Designing a small binder for a bacterial NUDIX domain-containing protein

The surface that the binder covers on this bacterial NUDIX domain-containing protein combines aromatic and charged side chains, drawn from loops, strands and short helical stretches. The binder is a 92-residue miniprotein that meets it with three helices and their adjoining loops. Nothing here rests on a binding measurement: every structure and every outcome is a computed prediction.

Target sequence: MNQKKLSSGIAILYWDVKNSEYLYLLLKAYQYWDFPKGMVEKNETPLQAAKREVQEETAIEELDFRWGEIYKETGPYRAGKVARYYIAQVNSCDVSLLANPETGKPEHQDYKWFRFGEANSIVSPRVKSVLLWVNSIVSQPQDNS

Starting binder: RRRRRNLDGLDEDEYEFMEEKGDDMILYAKQQGVDEISDKNFDKLLKLFIKAHKKYVKENKGKIFNFAKFYEFFRRYFEEHGGELEDDDDDD

Predicted starting complex, target first:
């Protein structure tokens, strides 16, 4: 039984050179905005699941884990589910909301690249805790030797 | 995966999604010190949550969904329609 209790995703960032700030990719499902994520399946690690879900939901494949493969978890929730979020940067804002082959429709109805303050003002408490954590990491002076 | 009737007009995927957001609402209410919005009768709470969510979305078309504003709406909606939790609030 492969981790029915764990959902895994990635807080995806884009560096907006014009405004010298990170933008956060959020996807819209049923009006709620969250980072891309999905259930960990059999025979994959949580990071593999996170990358797969990102590719399936956004078509993004090139992820730069420049802050490491660190993560934050939220939950557990009522059903014992836990959500895990990694951090990665992308070099392009290109997103395609791909159709789910089983339903013929995208999992999400919209996407947007949010400034931190925009995202922080609208998201649910679980997403806000992740957003604050990510922001605390990416706002620090980085030694990218 | 599909759930039959009693999905309040939602398909199985949306219903499962709303279960997770109902959990978020309970957690948030607890963080705000509000005990009446709890998991004591989760099925009843979830039905009320789904109805409130539909009403809120309809009344706020064109706006980016804001969880904190929805929470305040839900508190009022719950007070108006949520006798189920008040019926259960006298025990632990």
């Amino acid at each position: 039984m492969n981790q029915k209790k764990l959902s895994s995703g990635i807080a995806i960032l884009y560096w907006d050179v014009k405004n010298s700030e990170y933008l956060y990719l959020l996807l819209k499902a049923y009006q709620y905005w969250d980072f891309p994520k999905g259930m960990v399946e059999k025979n994959e690690t949580p990071l593999q699941a996170a990358k797969r879900e990102v590719q399936e939901e956004t078509a993004i494949e090139e992820l730069d884990f420049r802050w490491g493969e660190i993560y934050k978890e939220t939950g557990p929730y009522r059903a014992g589910k836990v959500a895990r979020y990694y951090i990665a940067q992308v070099n392009s804002c290109d997103v395609s909301l791909l159709a789910n082959p089983e339903t013929g429709k995208p999992e999400h109805q919209d996407y947007k690249w949010f400034r931190f303050g925009e995202a922080n003002s609208i998201v649910s408490p679980r997403v806000k805790s992740v957003l604050l954590w990510v922001n605390s990491i990416v706002s620090q002076p980085q030694d990218n030797s | 995966r599909r759930r039959r009737r009693n999905l309040d007009g939602l398909d199985e995927d949306e219903y499962e999604f709303m279960e997770e957001k109902g959990d978020d609402m309970i957690l948030y209410a607890k963080q705000q010190g509000v005990d009446e919005i709890s998991d004591k009768n989760f099925d009843k709470l979830l039905k009320l949550f789904i109805k409130a969510h539909k009403k809120y979305v309809k009344e706020n078309k064109g706006k980016i969904f804001n969880f904190a504003k929805f929470y305040e709406f839900f508190r009022r909606y719950f007070e108006e329609h949520g006798g189920e939790l008040e019926d259960d609030d006298d025990d632990d």

Each round mutates the best design so far and is compared with it. All mutations are in the binder.

1. F70W enlarges a third-helix phenylalanine that only grazes target Tyr32. The result is a large predicted loss, and the starting design stays. The variant has no reliable docked position. With so little target contact, Phe70 may mainly support the binder's own core, where an indole could be too bulky.

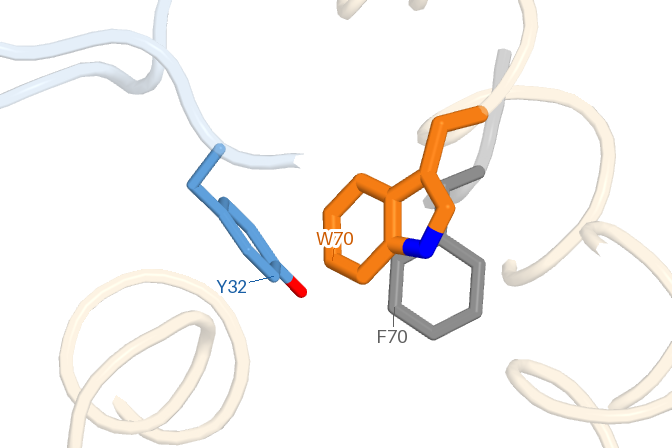
F70W, overlaid on the earlier pose, beside target Tyr32, with the old side chain gray, the new one orange and the target blue. Here and below, any dashes link polar atoms that lie close in one sampled model; the text goes by what most predictions agree on, which may be fewer bonds.

2. D23W replaces a first-helix aspartate that lies against target Arg78 and hydrogen-bonds to its backbone, while H53V replaces a second-helix histidine resting on target Gln31 and Tyr32. The pair brings a large predicted loss and is dropped. The binder shifts, leaving Trp23 on target Tyr77 and Val53 on target Tyr30. Losing the polar attachment to Arg78 is a plausible cause, but either mutation could be responsible.

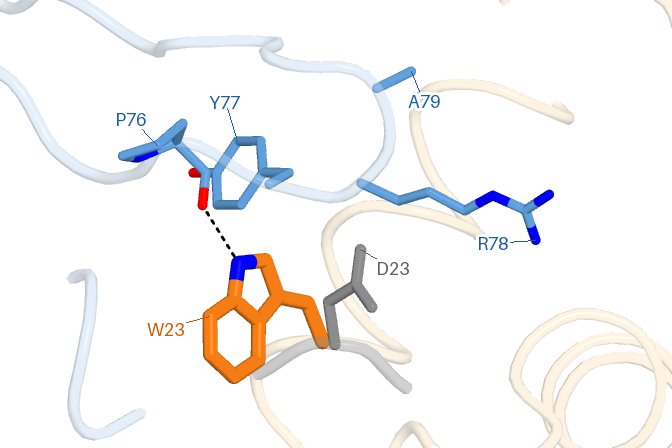
D23W with target Pro76, Tyr77, Arg78 and Ala79.

3. D24S shortens a first-helix aspartate that forms a salt bridge with target Arg126. A large predicted loss follows, so Asp24 is retained. No dependable pose emerges. Serine is neutral and has less reach, which suggests that the charge pair helps locate the binder.

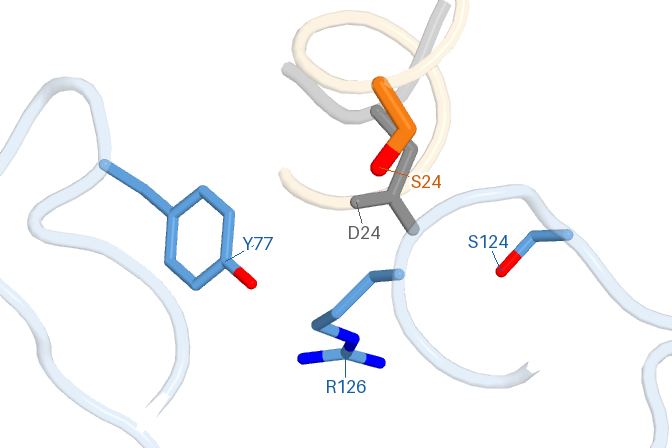
D24S near target Tyr77, Ser124 and Arg126.

4. F17T and K21M alter neighboring turns of the first helix, where Phe17 covers target Ala29, Tyr30 and Tyr32, and Lys21 lies along Tyr32. Together they give a predicted gain, and both are carried forward. Thr17 touches both tyrosines, and Met21 stays on Tyr32. Binder Met18 now reaches Tyr30, and binder Glu20 pairs with target Lys37, though it also approaches the like-charged target Asp34. A smaller residue at 17 may let the helix settle closer, and methionine may cover the ring without burying a charge, but their contributions cannot be separated.

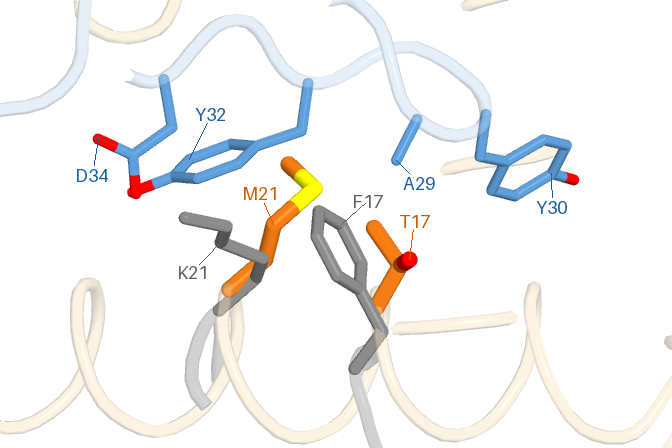
F17T and K21M with target Ala29, Tyr30, Tyr32 and Asp34.

5. M21I puts a branched side chain in place of the methionine on target Tyr32. The prediction is essentially unchanged, and Met21 remains. Ile21 packs against the same ring, while binder Thr17 reaches target Ala29 and binder Asp13 nears the like-charged target Glu107. Isoleucine apparently supplies a comparable nonpolar surface.

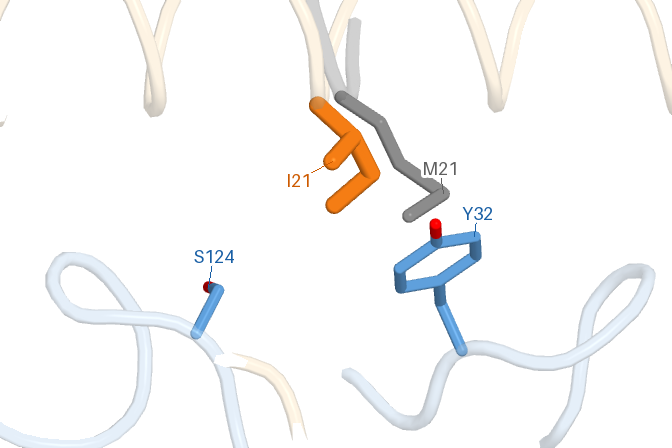
M21I beside target Tyr32 and Ser124.

6. E19K reverses the charge of a first-helix residue that only brushes target Arg78. There is no appreciable predicted gain or loss, and Glu19 is kept. The lysine makes equally little contact, probably because either side chain can point into solvent.

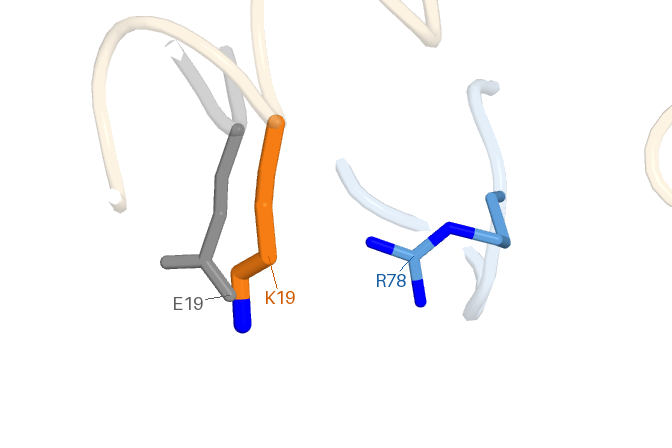
E19K near target Arg78.

7. F42Y adds a hydroxyl to the second-helix ring that packs against target Arg78. This causes a large predicted loss and is set aside. Tyr42 still touches Arg78, although binder Ile64 loses contact with target Ile122. The contacts do little to explain the size of the effect; the hydroxyl may be crowded or lack a hydrogen-bond partner.

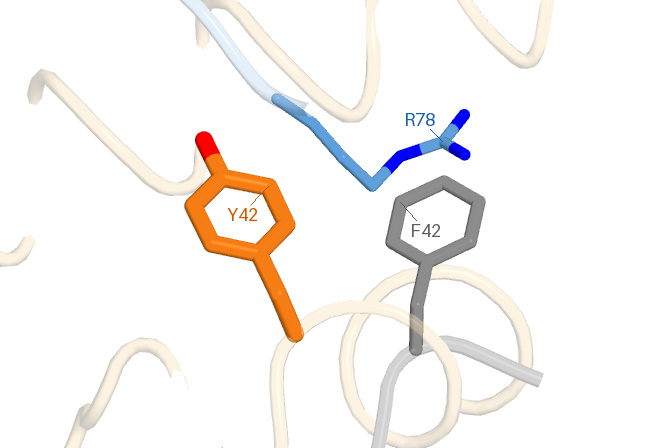
F42Y against target Arg78.

8. E14W replaces a first-helix glutamate lying against target Tyr30. The outcome is a predicted loss, so Glu14 stays. Trp14 also rests on Tyr30, and binder Asp11 gains a hydrogen bond to that tyrosine. However, binder His53 leaves Tyr30 and binder Glu20 no longer packs on target Arg126. The large ring may be displacing useful contacts as it makes its own.

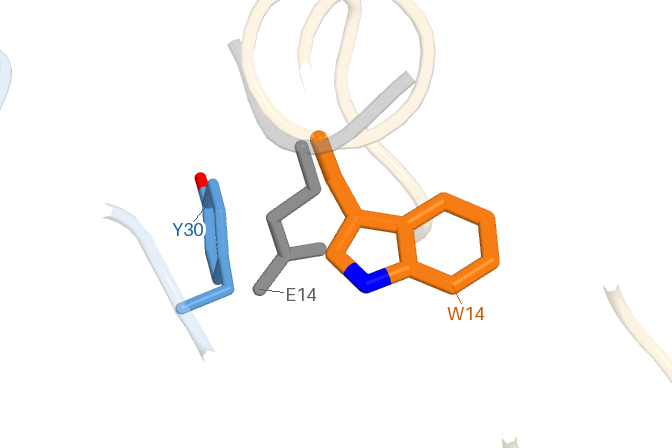
E14W beside target Tyr30.

9. M21I and F42Y are now combined, changing the methionine on target Tyr32 and the phenylalanine on target Arg78. The combination shows a large predicted loss and is not adopted. Both new residues keep those partners. Since M21I alone was neutral and F42Y alone was very costly, the tyrosine is the likely cause.

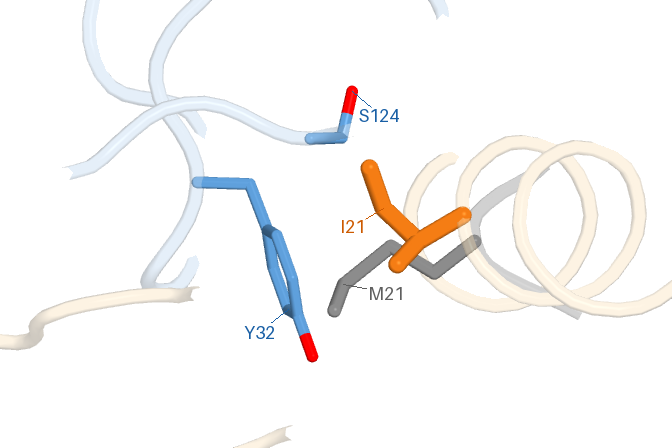
M21I with target Tyr32 and Ser124.

10. L10N changes a loop leucine touching target Tyr30, and Y28R changes a first-helix tyrosine resting on target Pro125. The predicted loss is large, and neither is kept. The variant cannot be placed on the target with confidence. Both mutations make a packing residue more polar, and Arg28 would also bring positive charge near target Arg126, so either could be at fault.

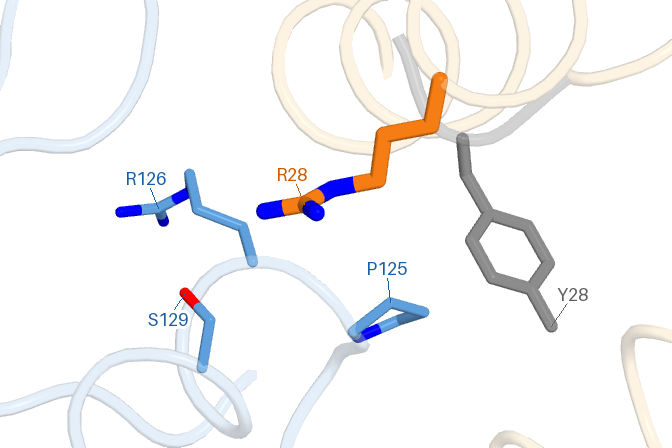
Y28R near target Pro125, Arg126 and Ser129.

11. Y28F removes the hydroxyl from the ring on target Pro125, while F42T replaces the ring on target Arg78 with a small polar side chain. A predicted loss results, leaving the best design so far in place. Both contacts persist, and binder Glu19 gains a salt bridge with Arg78. Threonine probably covers less of the arginine than phenylalanine does, though the missing Tyr28 hydroxyl may also matter.

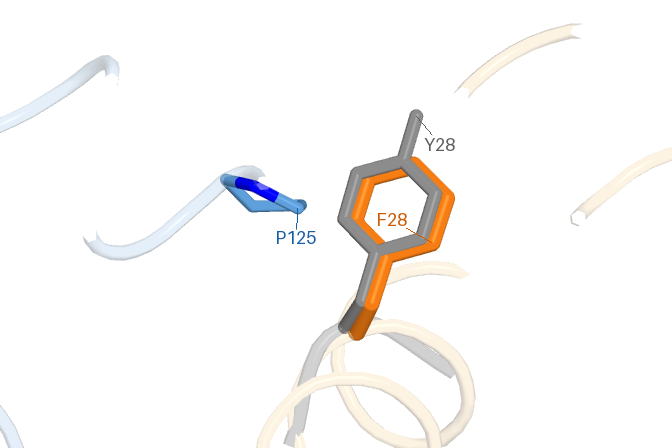
Y28F against target Pro125.

12. M21L tries leucine in place of the methionine on target Tyr32. It registers as a predicted loss, and methionine is retained. Leu21 still meets the ring and binder Glu19 pairs with target Arg78, but binder Glu20 loses its packing on target Arg126. Because isoleucine was tolerated, the likely problem is the particular shape of leucine, which branches farther from the backbone.

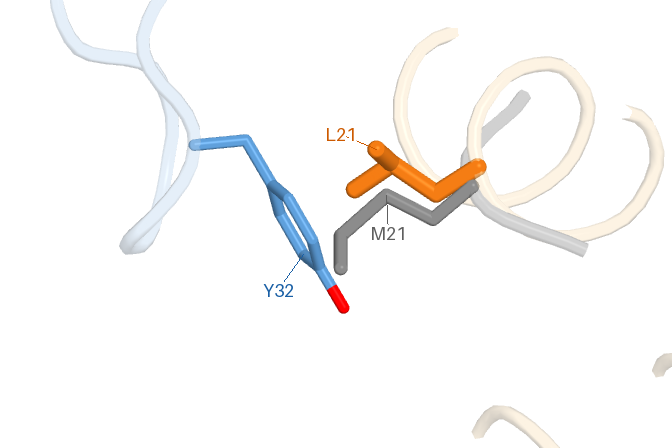
M21L beside target Tyr32.

13. D24N swaps in an amide for the carboxylate that, in the best design so far, hydrogen-bonds to target Ser124 and pairs with target Arg126. The variant suffers a large predicted loss and is discarded. Its placement on the target is uncertain. Asparagine has nearly the shape of aspartate, so this result, like that for serine, points to the negative charge as the important property.

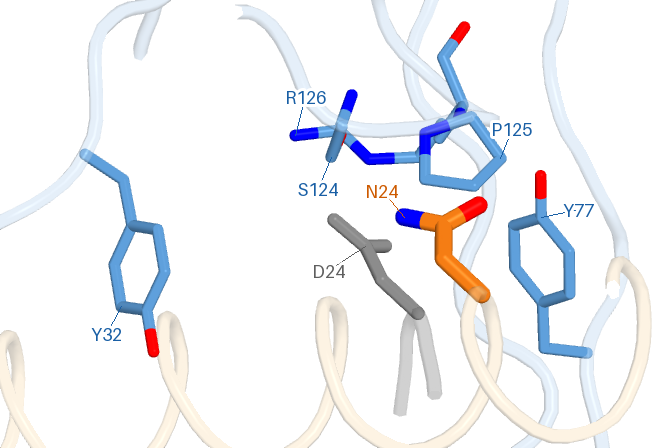
D24N among target Tyr32, Tyr77, Ser124, Pro125 and Arg126.

14. D24H replaces the same aspartate at target Ser124 and Arg126, and F65N replaces a loop phenylalanine on target Gln31. Here too the predicted loss is large, and both are dropped. No convincing pose is found. Removing the charge at 24 could account for this by itself, so little can be concluded about Asn65.

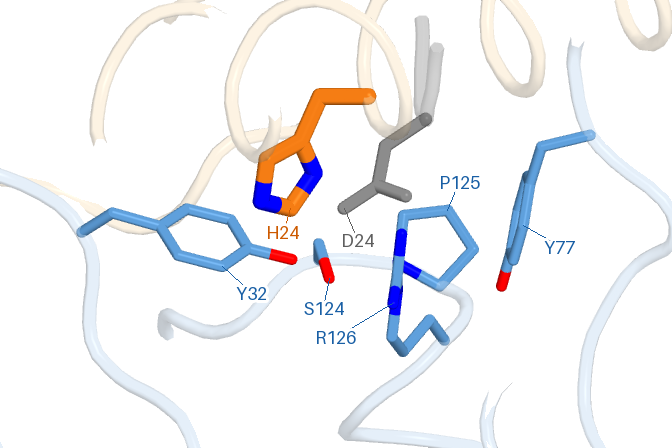
D24H, overlaid on the earlier pose, with target Tyr32, Ser124 and Arg126 among its neighbors.

15. F49Q changes a second-helix phenylalanine that has no consistent contact with the target. It yields a predicted gain and joins Thr17 and Met21 in the best design so far. Gln49 also stays clear of the target. Elsewhere, binder Asp24 packs against target Ser124, and binder Asp13 approaches the like-charged target Glu107. These contacts offer no clear explanation; the effect may be indirect, through the packing of the binder's helices.

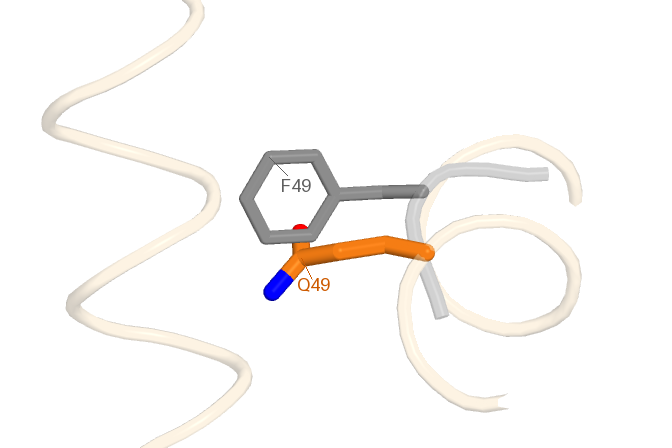
F49Q, with no target residue close enough to be drawn.

16. F65W enlarges the loop ring on target Gln31 and Tyr32. F67Y adds a hydroxyl to the third-helix ring that contacts target Tyr32, Val123, Ser124 and Pro125, and whose backbone hydrogen-bonds to that of target Ile122. The two produce a large predicted loss and are left out. Tyr67 keeps all those contacts, but Trp65 loses Tyr32. Binder Thr17 trades target Tyr30 for Ala29, while binder Val57 and Ile64 part from target Gln31 and Trp33, respectively. Extra bulk may loosen this region, though neither mutation is tested alone.

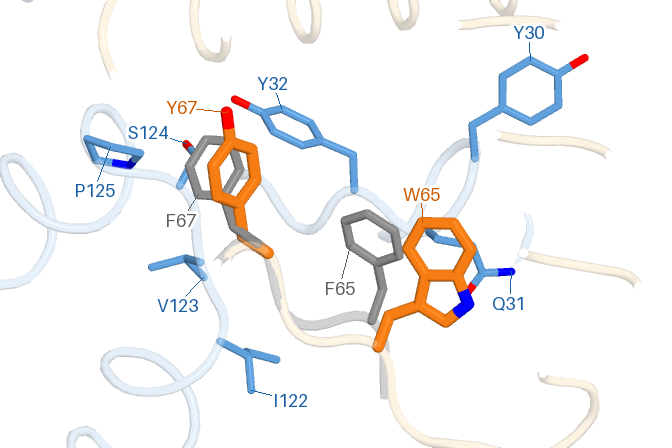
F65W and F67Y with target Tyr30 to Tyr32 and Ile122 to Pro125.

The best design overall is that of round 15, carrying F17T, K21M and F49Q. It shows a large predicted gain over the start, and its interface is modelled with confidence.

Final binder: RRRRRNLDGLDEDEYETMEEMGDDMILYAKQQGVDEISDKNFDKLLKLQIKAHKKYVKENKGKIFNFAKFYEFFRRYFEEHGGELEDDDDDD

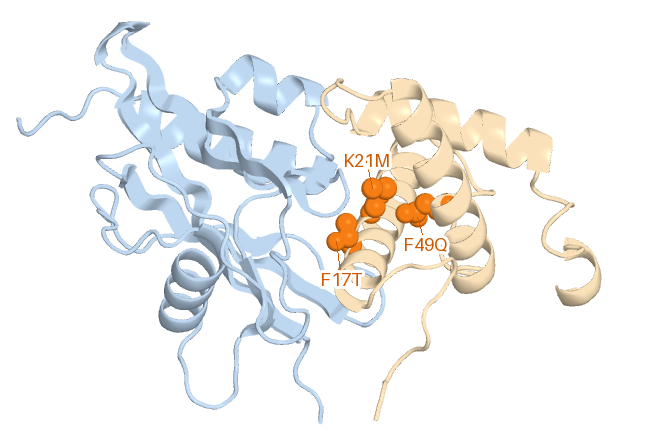
The final complex, with the target pale blue, the binder pale orange and the side chains that differ from the start as orange spheres.

For this target, the predictions favor acidic side chains opposite the basic residues. The clearest case is binder Asp24 at target Arg126, where every neutral replacement accompanies a large predicted loss. In the final model, binder Glu20 also pairs with target Lys37 and Arg126, and binder Asp23 with target Arg78 and Lys81. The charge at binder position 19 appears to matter little.

Around target Tyr30 and Tyr32, the predictions favor moderately sized side chains: threonine at binder position 17, together with methionine or isoleucine at 21. They favor keeping binder Phe42 on target Arg78 and, on evidence from paired mutations only, Tyr28 on target Pro125 and Phe65 and Phe67 around target Tyr32. Away from the contact surface, glutamine is preferred to phenylalanine at binder position 49. The changes to avoid, according to the predictions, are loss of the charge at 24, tyrosine at 42, leucine at 21 and tryptophan at 14 or 70.